The target is UPF0235 protein D1222_01615 from Alphaproteobacteria.

Target sequence: MRLSVRVTPNASADRIEDLTHDADGRPSLKVRVRAVPEKGKANVAVEALLAKALGLPKSAVKVVTGQASRTKGVDIETENGSAAARQIEEWMGDG

Starting antibody Fv, with heavy (HC) and light (LC) chains each numbered sequentially: VH: EVQLVQSGAEVKKPGSSVKVSCKASGGIFLEYAISWVRQAPGQGLEWMGGIILMIDYTNYAQKFQGRVTITADESTSTAYMELSSLRSEDTAVYYCARRKTFKKGKDSSWGQGTLVTVSS VL: NFMLTQPHSVSESPGKTVTISCTRSSGSIGSSPVYWYQQRPGSAPTTVIYRNSDRLSGVPDRFSGSIDSSSNSASLTISGLKTEDEADYYCQSRDRDTVSRVFGGGTKLTVL

Structure prediction before any mutation:
Amino acid sequence: MRLSVRVTPNASADRIEDLTHDADGRPSLKVRVRAVPEKGKANVAVEALLAKALGLPKSAVKVVTGQASRTKGVDIETENGSAAARQIEEWMGDG
Amino acid sequence: EVQLVQSGAEVKKPGSSVKVSCKASGGIFLEYAISWVRQAPGQGLEWMGGIILMIDYTNYAQKFQGRVTITADESTSTAYMELSSLRSEDTAVYYCARRKTFKKGKDSSWGQGTLVTVSS
Amino acid sequence: NFMLTQPHSVSESPGKTVTISCTRSSGSIGSSPVYWYQQRPGSAPTTVIYRNSDRLSGVPDRFSGSIDSSSNSASLTISGLKTEDEADYYCQSRDRDTVSRVFGGGTKLTVL
């Protein structure tokens, strides 16, 4: 599956926040990371934050679009009925 | 104003497939989850599966796994449910329903229903 | 894998109060939010209660939802019954282990 995220680098904490919208009005999950926005450090921090929050290995979470942008596409590998799928549904309400 | 408009009634033979559409208006399409629910004549509601549009995540009731495919087209704000290998027991009214995803909003609506009749 | 059990039918007079139960067979009723739907004859369902107790916009405040951990059930309570409340009512919840949605069998409310 693919999740759109809006990233604030250089933040005081690594944190998953609420929904926001990009310039085209599309929804994105707002995330904050302490990492600087350079040399892919913010992308690695986003992958680690989401993997930890979903209980997935880091290899299951990859930034695949927007590597140089604050709005990023993130691929997440998970199976239906998994703990990670349940957590995603809880983030999206009681779905 | 939120509305879900479904495609018209269909008559199908056993072994064929049906694809029902559900066009959404109002709100931001990707902020919703869409469920497909059916109701056989004189019976209760039965959940078939759903899609969380923001992440393109689908899940299906075990009973329908392998026969149902739920998809969506953001450009037309339309969700689809395709049910294959139809049997007479699949004769039902098929509803789409949407609810706002993420923890905000008290927003839920249902389509008008699509009667699918499976007979030889 | 659980069931939601509702009474097949309930009836009550206009102006009175009725409660429709929704009992979960296994696992805690509190583990996932409960939704309530109204279906008038010949019509699509409409959502009346979401997330246990929240009324959808336009739903009269005489409709209320609640959870009772001790009986492992949810309840829809309709006070000040009106003839237009005559409908089928369904509860719905999520199986947290399989993420499947489960509907109750439905309750036919008759307003005499």

All structures and binding outcomes described here are computed predictions, unsupported by any affinity measurement.

The first trial combines HC Ile55Glu, Tyr57Gln and Thr101Tyr, and ranks worse than the starting design, which remains the baseline. The changes make CDR-H2 more polar and CDR-H3 bulkier, but neither design is placed reliably on the target, so contacts cannot explain the difference.

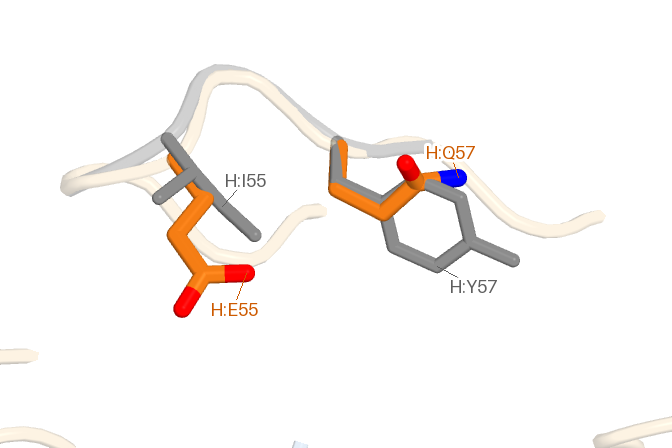
HC Tyr57Gln and Ile55Glu, with the old binder overlaid on the new pose; old side chains are gray, new ones orange and target residues blue, though none is near enough to appear here. Dashes in these pictures mark polar contacts in a single prediction; the text follows the consensus of the predictions, so the two can differ.

With HC Ile52Lys, LC Arg96Asp and LC Thr98Gln, the second trial also ranks lower. It adds a charge to CDR-H2 and reverses one in CDR-L3, but the binding geometry is again too uncertain to interpret.

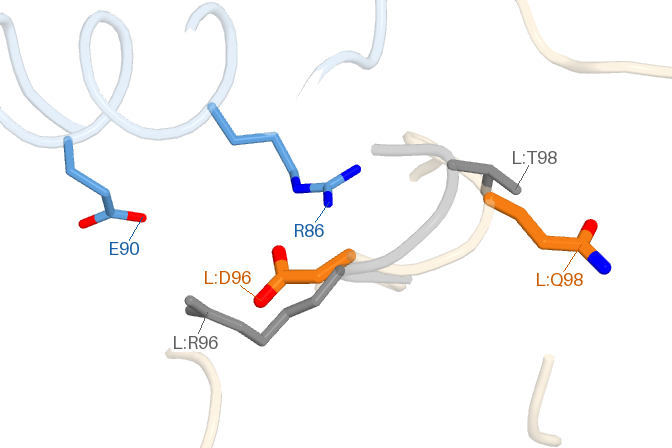
LC Arg96Asp and Thr98Gln beside target Arg86 and Glu90.

LC Pro33Tyr, in CDR-L1, greatly improves predicted binding and becomes the baseline. The Fv now adopts a well-defined pose, in which the tyrosine lies against target Asp94 and the C-terminal Gly95 and forms a main-chain hydrogen bond with the latter. Proline restricts the backbone and lacks an amide hydrogen, so the replacement may help both by freeing the main chain to pair and by supplying an aromatic surface.

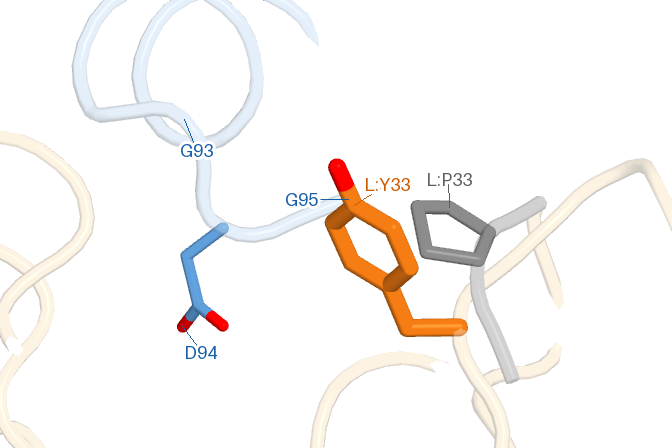
LC Pro33Tyr with target Gly93, Asp94 and Gly95.

The next trial, HC Thr101Ser in CDR-H3, ranks far worse. The baseline threonine rests against target Met92 and Asp94, whereas the serine variant has no dependable pose. Serine keeps the hydroxyl but lacks the methyl group, which suggests that threonine's extra bulk supports either the packing or the shape of the loop.

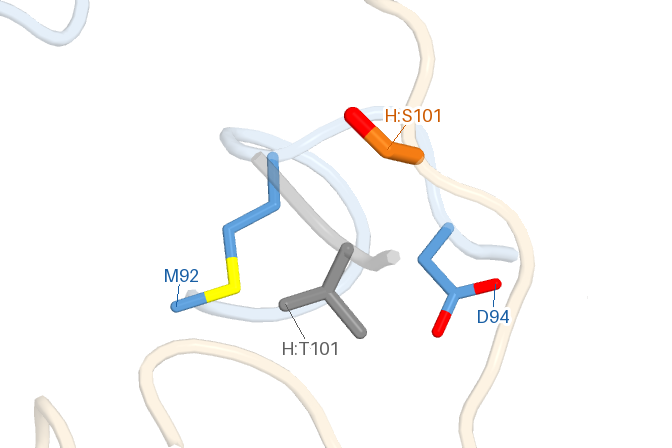
HC Thr101Ser overlaid on the baseline pose, with target Met92 and Asp94.

Together, HC Ile28Thr, Leu30Gly and Lys104Arg underperform severely in silico. In the baseline, HC Leu30 of CDR-H1 packs against target Pro27, HC Ile28 grazes target His21, Gly25 and Pro27, and HC Lys104 makes no persistent contact. The variant cannot be placed with confidence. Loss of hydrophobic surface from CDR-H1 is a plausible cause, although no change is tested alone.

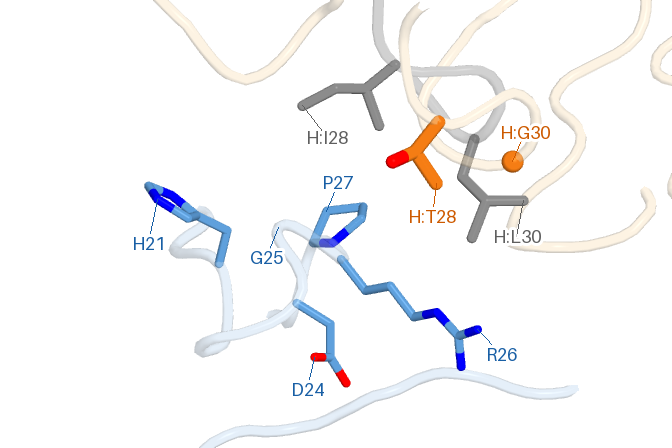
HC Ile28Thr and Leu30Gly near target His21, Gly25 and Pro27.

Predicted binding is also sharply reduced by LC Ser32Asp with Arg51Leu. Beforehand, LC Ser32 hydrogen-bonds to the backbone of target Gly95 and LC Arg51 brushes target Gly93; afterwards, the pose is unresolved. Adding a negative charge while removing a positive one probably suits the target's acidic tail poorly.

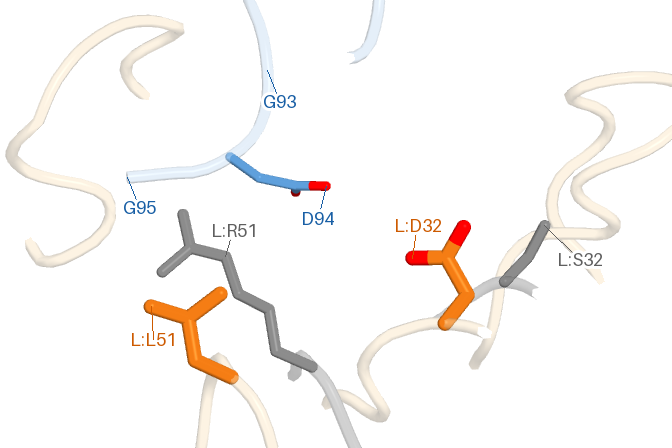
LC Ser32Asp and Arg51Leu alongside target Gly93, Asp94 and Gly95.

HC Thr101Asn, tried alone, is far inferior by the score. The pose shifts, and the asparagine finds no stable replacement for threonine's contacts with target Met92 and Asp94. HC Ile55 leaves target Ile88, while HC Tyr57 moves from target Gly81 and Ser82 to Glu89. A new hydrogen bond from LC Arg101 to the target's Gly95 backbone apparently does not compensate.

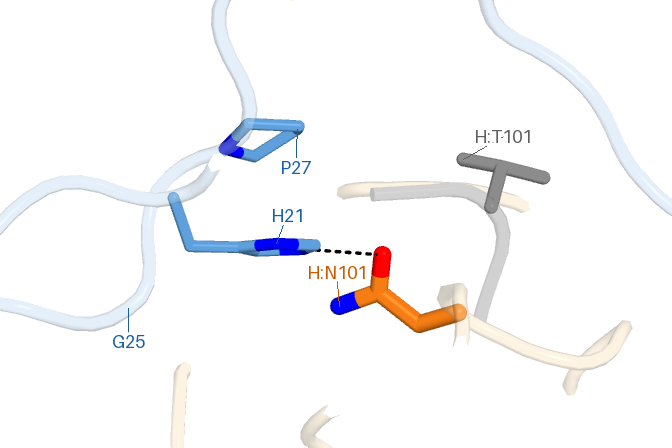
HC Thr101Asn, with the old binder overlaid on the new pose, near target His21, Gly25 and Pro27.

Pairing HC Phe102Met with LC Tyr35Asn gives a design that ranks much lower. The phenylalanine covers target Leu19, His21 and Pro27, whereas methionine lies against Asp18, Leu19, Trp91 and Met92 and pairs with the Met92 backbone. The shorter LC Asn35 loses tyrosine's hydrogen bond to target Asp94, and the salt bridge from HC Arg99 to target Glu89 also disappears. Losing either aromatic residue could account for the decline.

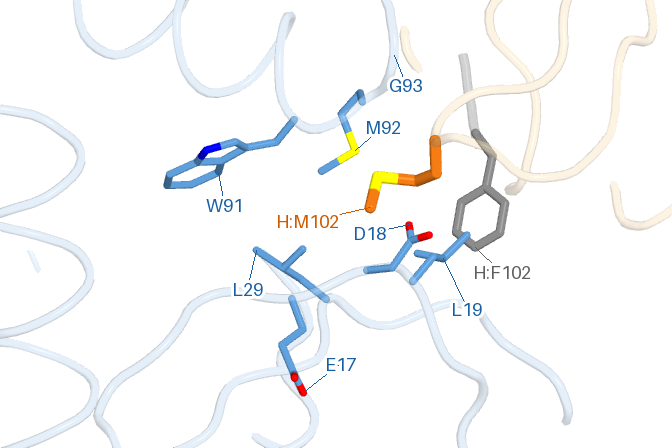
HC Phe102Met among target residues including Asp18, Leu19, Trp91 and Met92.

The trial of HC Arg99Lys, HC Thr101Phe and LC Arg94Tyr likewise ranks far worse. In the baseline, HC Arg99 forms salt bridges with target Glu89 and Asp94, and LC Arg94 with target Glu89 and Glu90. No reliable pose survives. Removing a cation from this acidic patch, or crowding target Met92 with a phenyl ring, may be responsible.

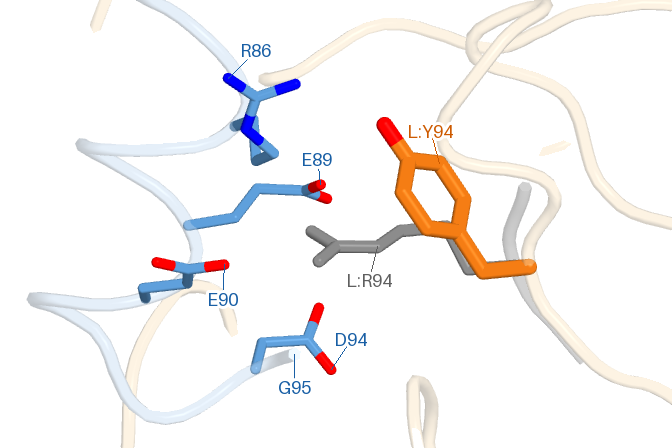
LC Arg94Tyr overlaid on the baseline pose, with target Arg86, Glu89, Glu90, Asp94 and Gly95.

HC Glu31Asp, Ile55Val and Arg99Lys together outperform the baseline in silico and are carried forward. HC Asp31 retains the hydrogen bond to target His21 and now also packs against it. HC Val55 keeps isoleucine's contact with target Ile88 and its main-chain bond to Arg2, while settling against Met1, Arg2 and Leu3. HC Lys99, however, loses arginine's salt bridges. A closer fit of the shorter residues at 31 and 55 may outweigh that loss, but their contributions cannot be separated.

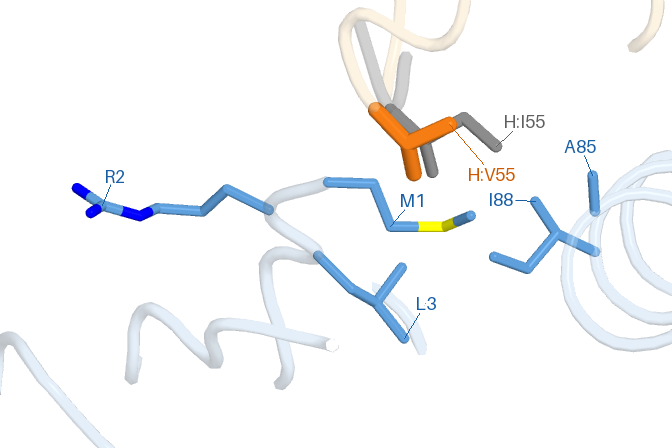
HC Ile55Val with target Met1, Arg2, Leu3, Ala85 and Ile88.

On this background, HC Val55Ala with Thr101Asn ranks higher and becomes the new baseline. Alanine gives up valine's packing and main-chain bond, only skimming target Met1, Arg2 and Met92. Asparagine preserves threonine's contact with target Met92 and adds a hydrogen bond to its backbone. Elsewhere, HC Met54 gains contact with target Ser28, and LC Val99 with target Glu89. Because Thr101Asn alone ranks far worse on the earlier baseline, its effect seems to depend on context; a smaller residue at HC 55 may let the amide reach its partner.

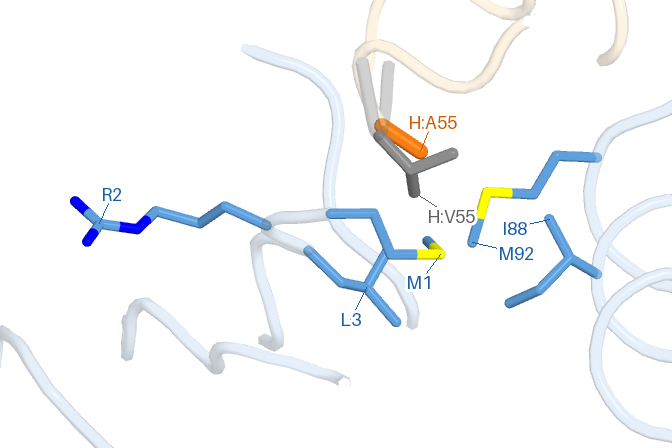
HC Val55Ala with target Met1, Arg2, Leu3, Ile88 and Met92.

Combining HC Leu30Thr, HC Lys99Arg and LC Asp97Tyr greatly reduces predicted binding. In the current baseline, HC Leu30 meets target Pro27, HC Lys99 now forms a salt bridge with target Asp94, and LC Asp97 lightly contacts target Arg86. The variant's placement is uncertain. Arginine at HC 99 is compatible with an earlier pose, so the smaller, polar residue at HC 30 or the bulky one at LC 97 may matter more.

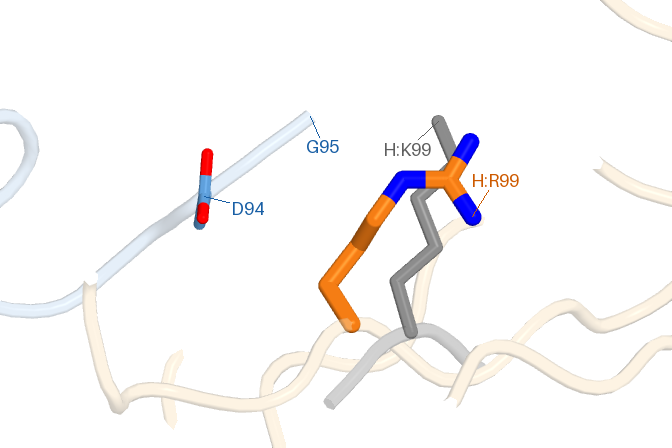
HC Lys99Arg beside target Asp94 and Gly95.

HC Asp31Thr, Ala55Phe and Asn59Tyr are jointly much inferior by the score, and leave no well-defined pose. They replace the aspartate that engages target His21 and introduce large rings where the baseline makes only glancing contacts, with target Met1, Arg2 and Met92 at HC 55 and with Asn80 and Glu89 at HC 59. Crowding and a disrupted hydrogen bond are both possible explanations.

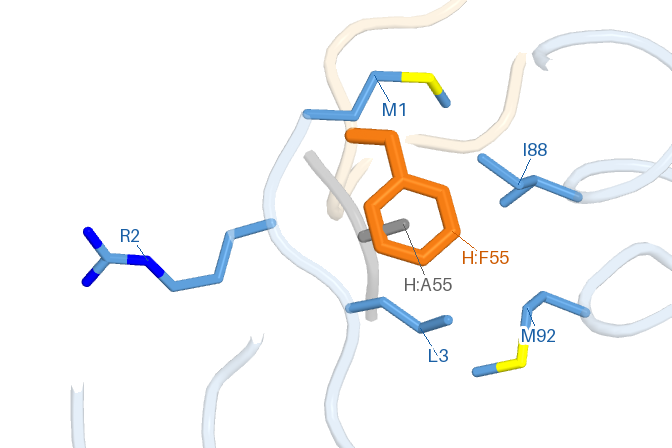
HC Ala55Phe near target Met1, Arg2, Leu3, Ile88 and Met92.

A trial of HC Met54Phe with Ala55Val ranks far lower. Phenylalanine keeps methionine's contacts with target Leu19, Pro27, Ser28 and Met92 and extends to Leu3 and Leu29, while valine rests on Met1. However, HC Asn101 loses its hydrogen bond to target Met92, and HC Phe102 leaves target Thr20 and His21. Added bulk in CDR-H2 thus appears to gain local packing at the expense of CDR-H3.

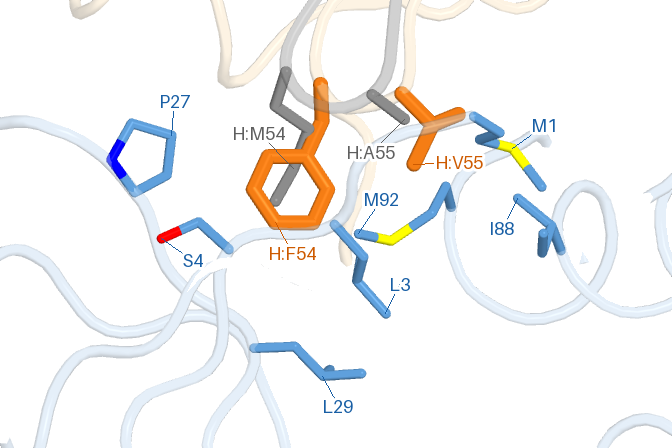
HC Met54Phe and Ala55Val with target residues including Met1, Leu3, Pro27, Leu29 and Met92.

HC Ala55Gly underperforms in silico, so alanine is retained. Of alanine's light contacts, only that with target Met92 remains. HC Lys99 loses its salt bridge to target Asp94, and LC Tyr33 shifts its packing from target Gly95 to Asp94. Glycine's flexibility may loosen CDR-H2 enough to alter how the whole Fv sits.

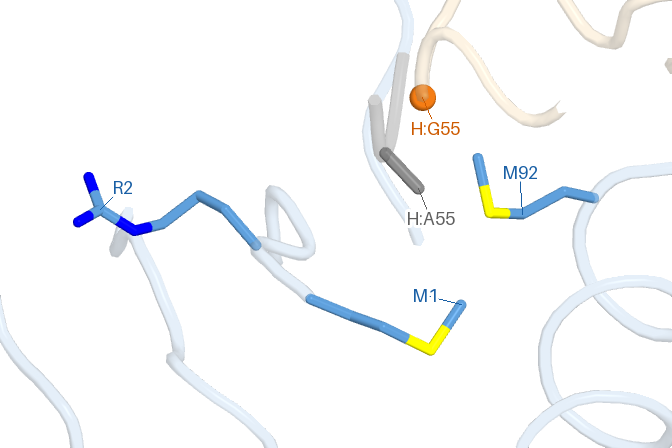
HC Ala55Gly beside target Met1, Arg2 and Met92.

The best design overall carries HC Glu31Asp, Ile55Ala, Arg99Lys and Thr101Asn, together with LC Pro33Tyr. It ranks far better than the start and has a confidently predicted interface.

Final sequence: VH: EVQLVQSGAEVKKPGSSVKVSCKASGGIFLDYAISWVRQAPGQGLEWMGGIILMADYTNYAQKFQGRVTITADESTSTAYMELSSLRSEDTAVYYCARKKNFKKGKDSSWGQGTLVTVSS VL: NFMLTQPHSVSESPGKTVTISCTRSSGSIGSSYVYWYQQRPGSAPTTVIYRNSDRLSGVPDRFSGSIDSSSNSASLTISGLKTEDEADYYCQSRDRDTVSRVFGGGTKLTVL

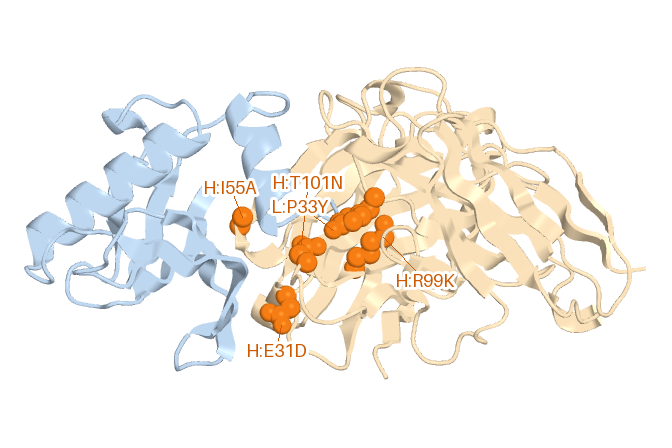
The final complex, with the target pale blue, the binder pale orange and side chains that differ from the start as orange spheres.

The predictions favor a binder that holds the target's C-terminal tail and complements its acidic residues. Tyrosine at LC 33, the only individually isolated gain, engages target Gly95, while LC Tyr35 bonds to the Asp94 backbone. Positive side chains suit the surrounding surface: LC Arg94 and Arg96 pair with target Glu90, LC Arg101 with Glu89 and Asp94, and HC Lys99 with Asp94. Elsewhere, HC Lys103 pairs with target Asp18, and framework HC Glu74 with target Arg26.

Hydrophobic packing comes mainly from HC Leu30, Ile52, Met54, Tyr57 and Phe102, which between them cover target Leu19, Pro27, Ala85, Ile88 and Met92. Short polar residues complete the modelled fit, with HC Asp31 on target His21 and HC Asn101 on the target's Met92 backbone, the latter favored alongside alanine at HC 55. The predictions disfavor proline at LC 33, glycine at HC 55 and, in the background tested, serine at HC 101. With less certainty, since the changes come in groups, they also argue against new aromatic bulk at HC 54 or 55, trimming HC Leu30, and making the light chain less positive where it faces the acidic patch.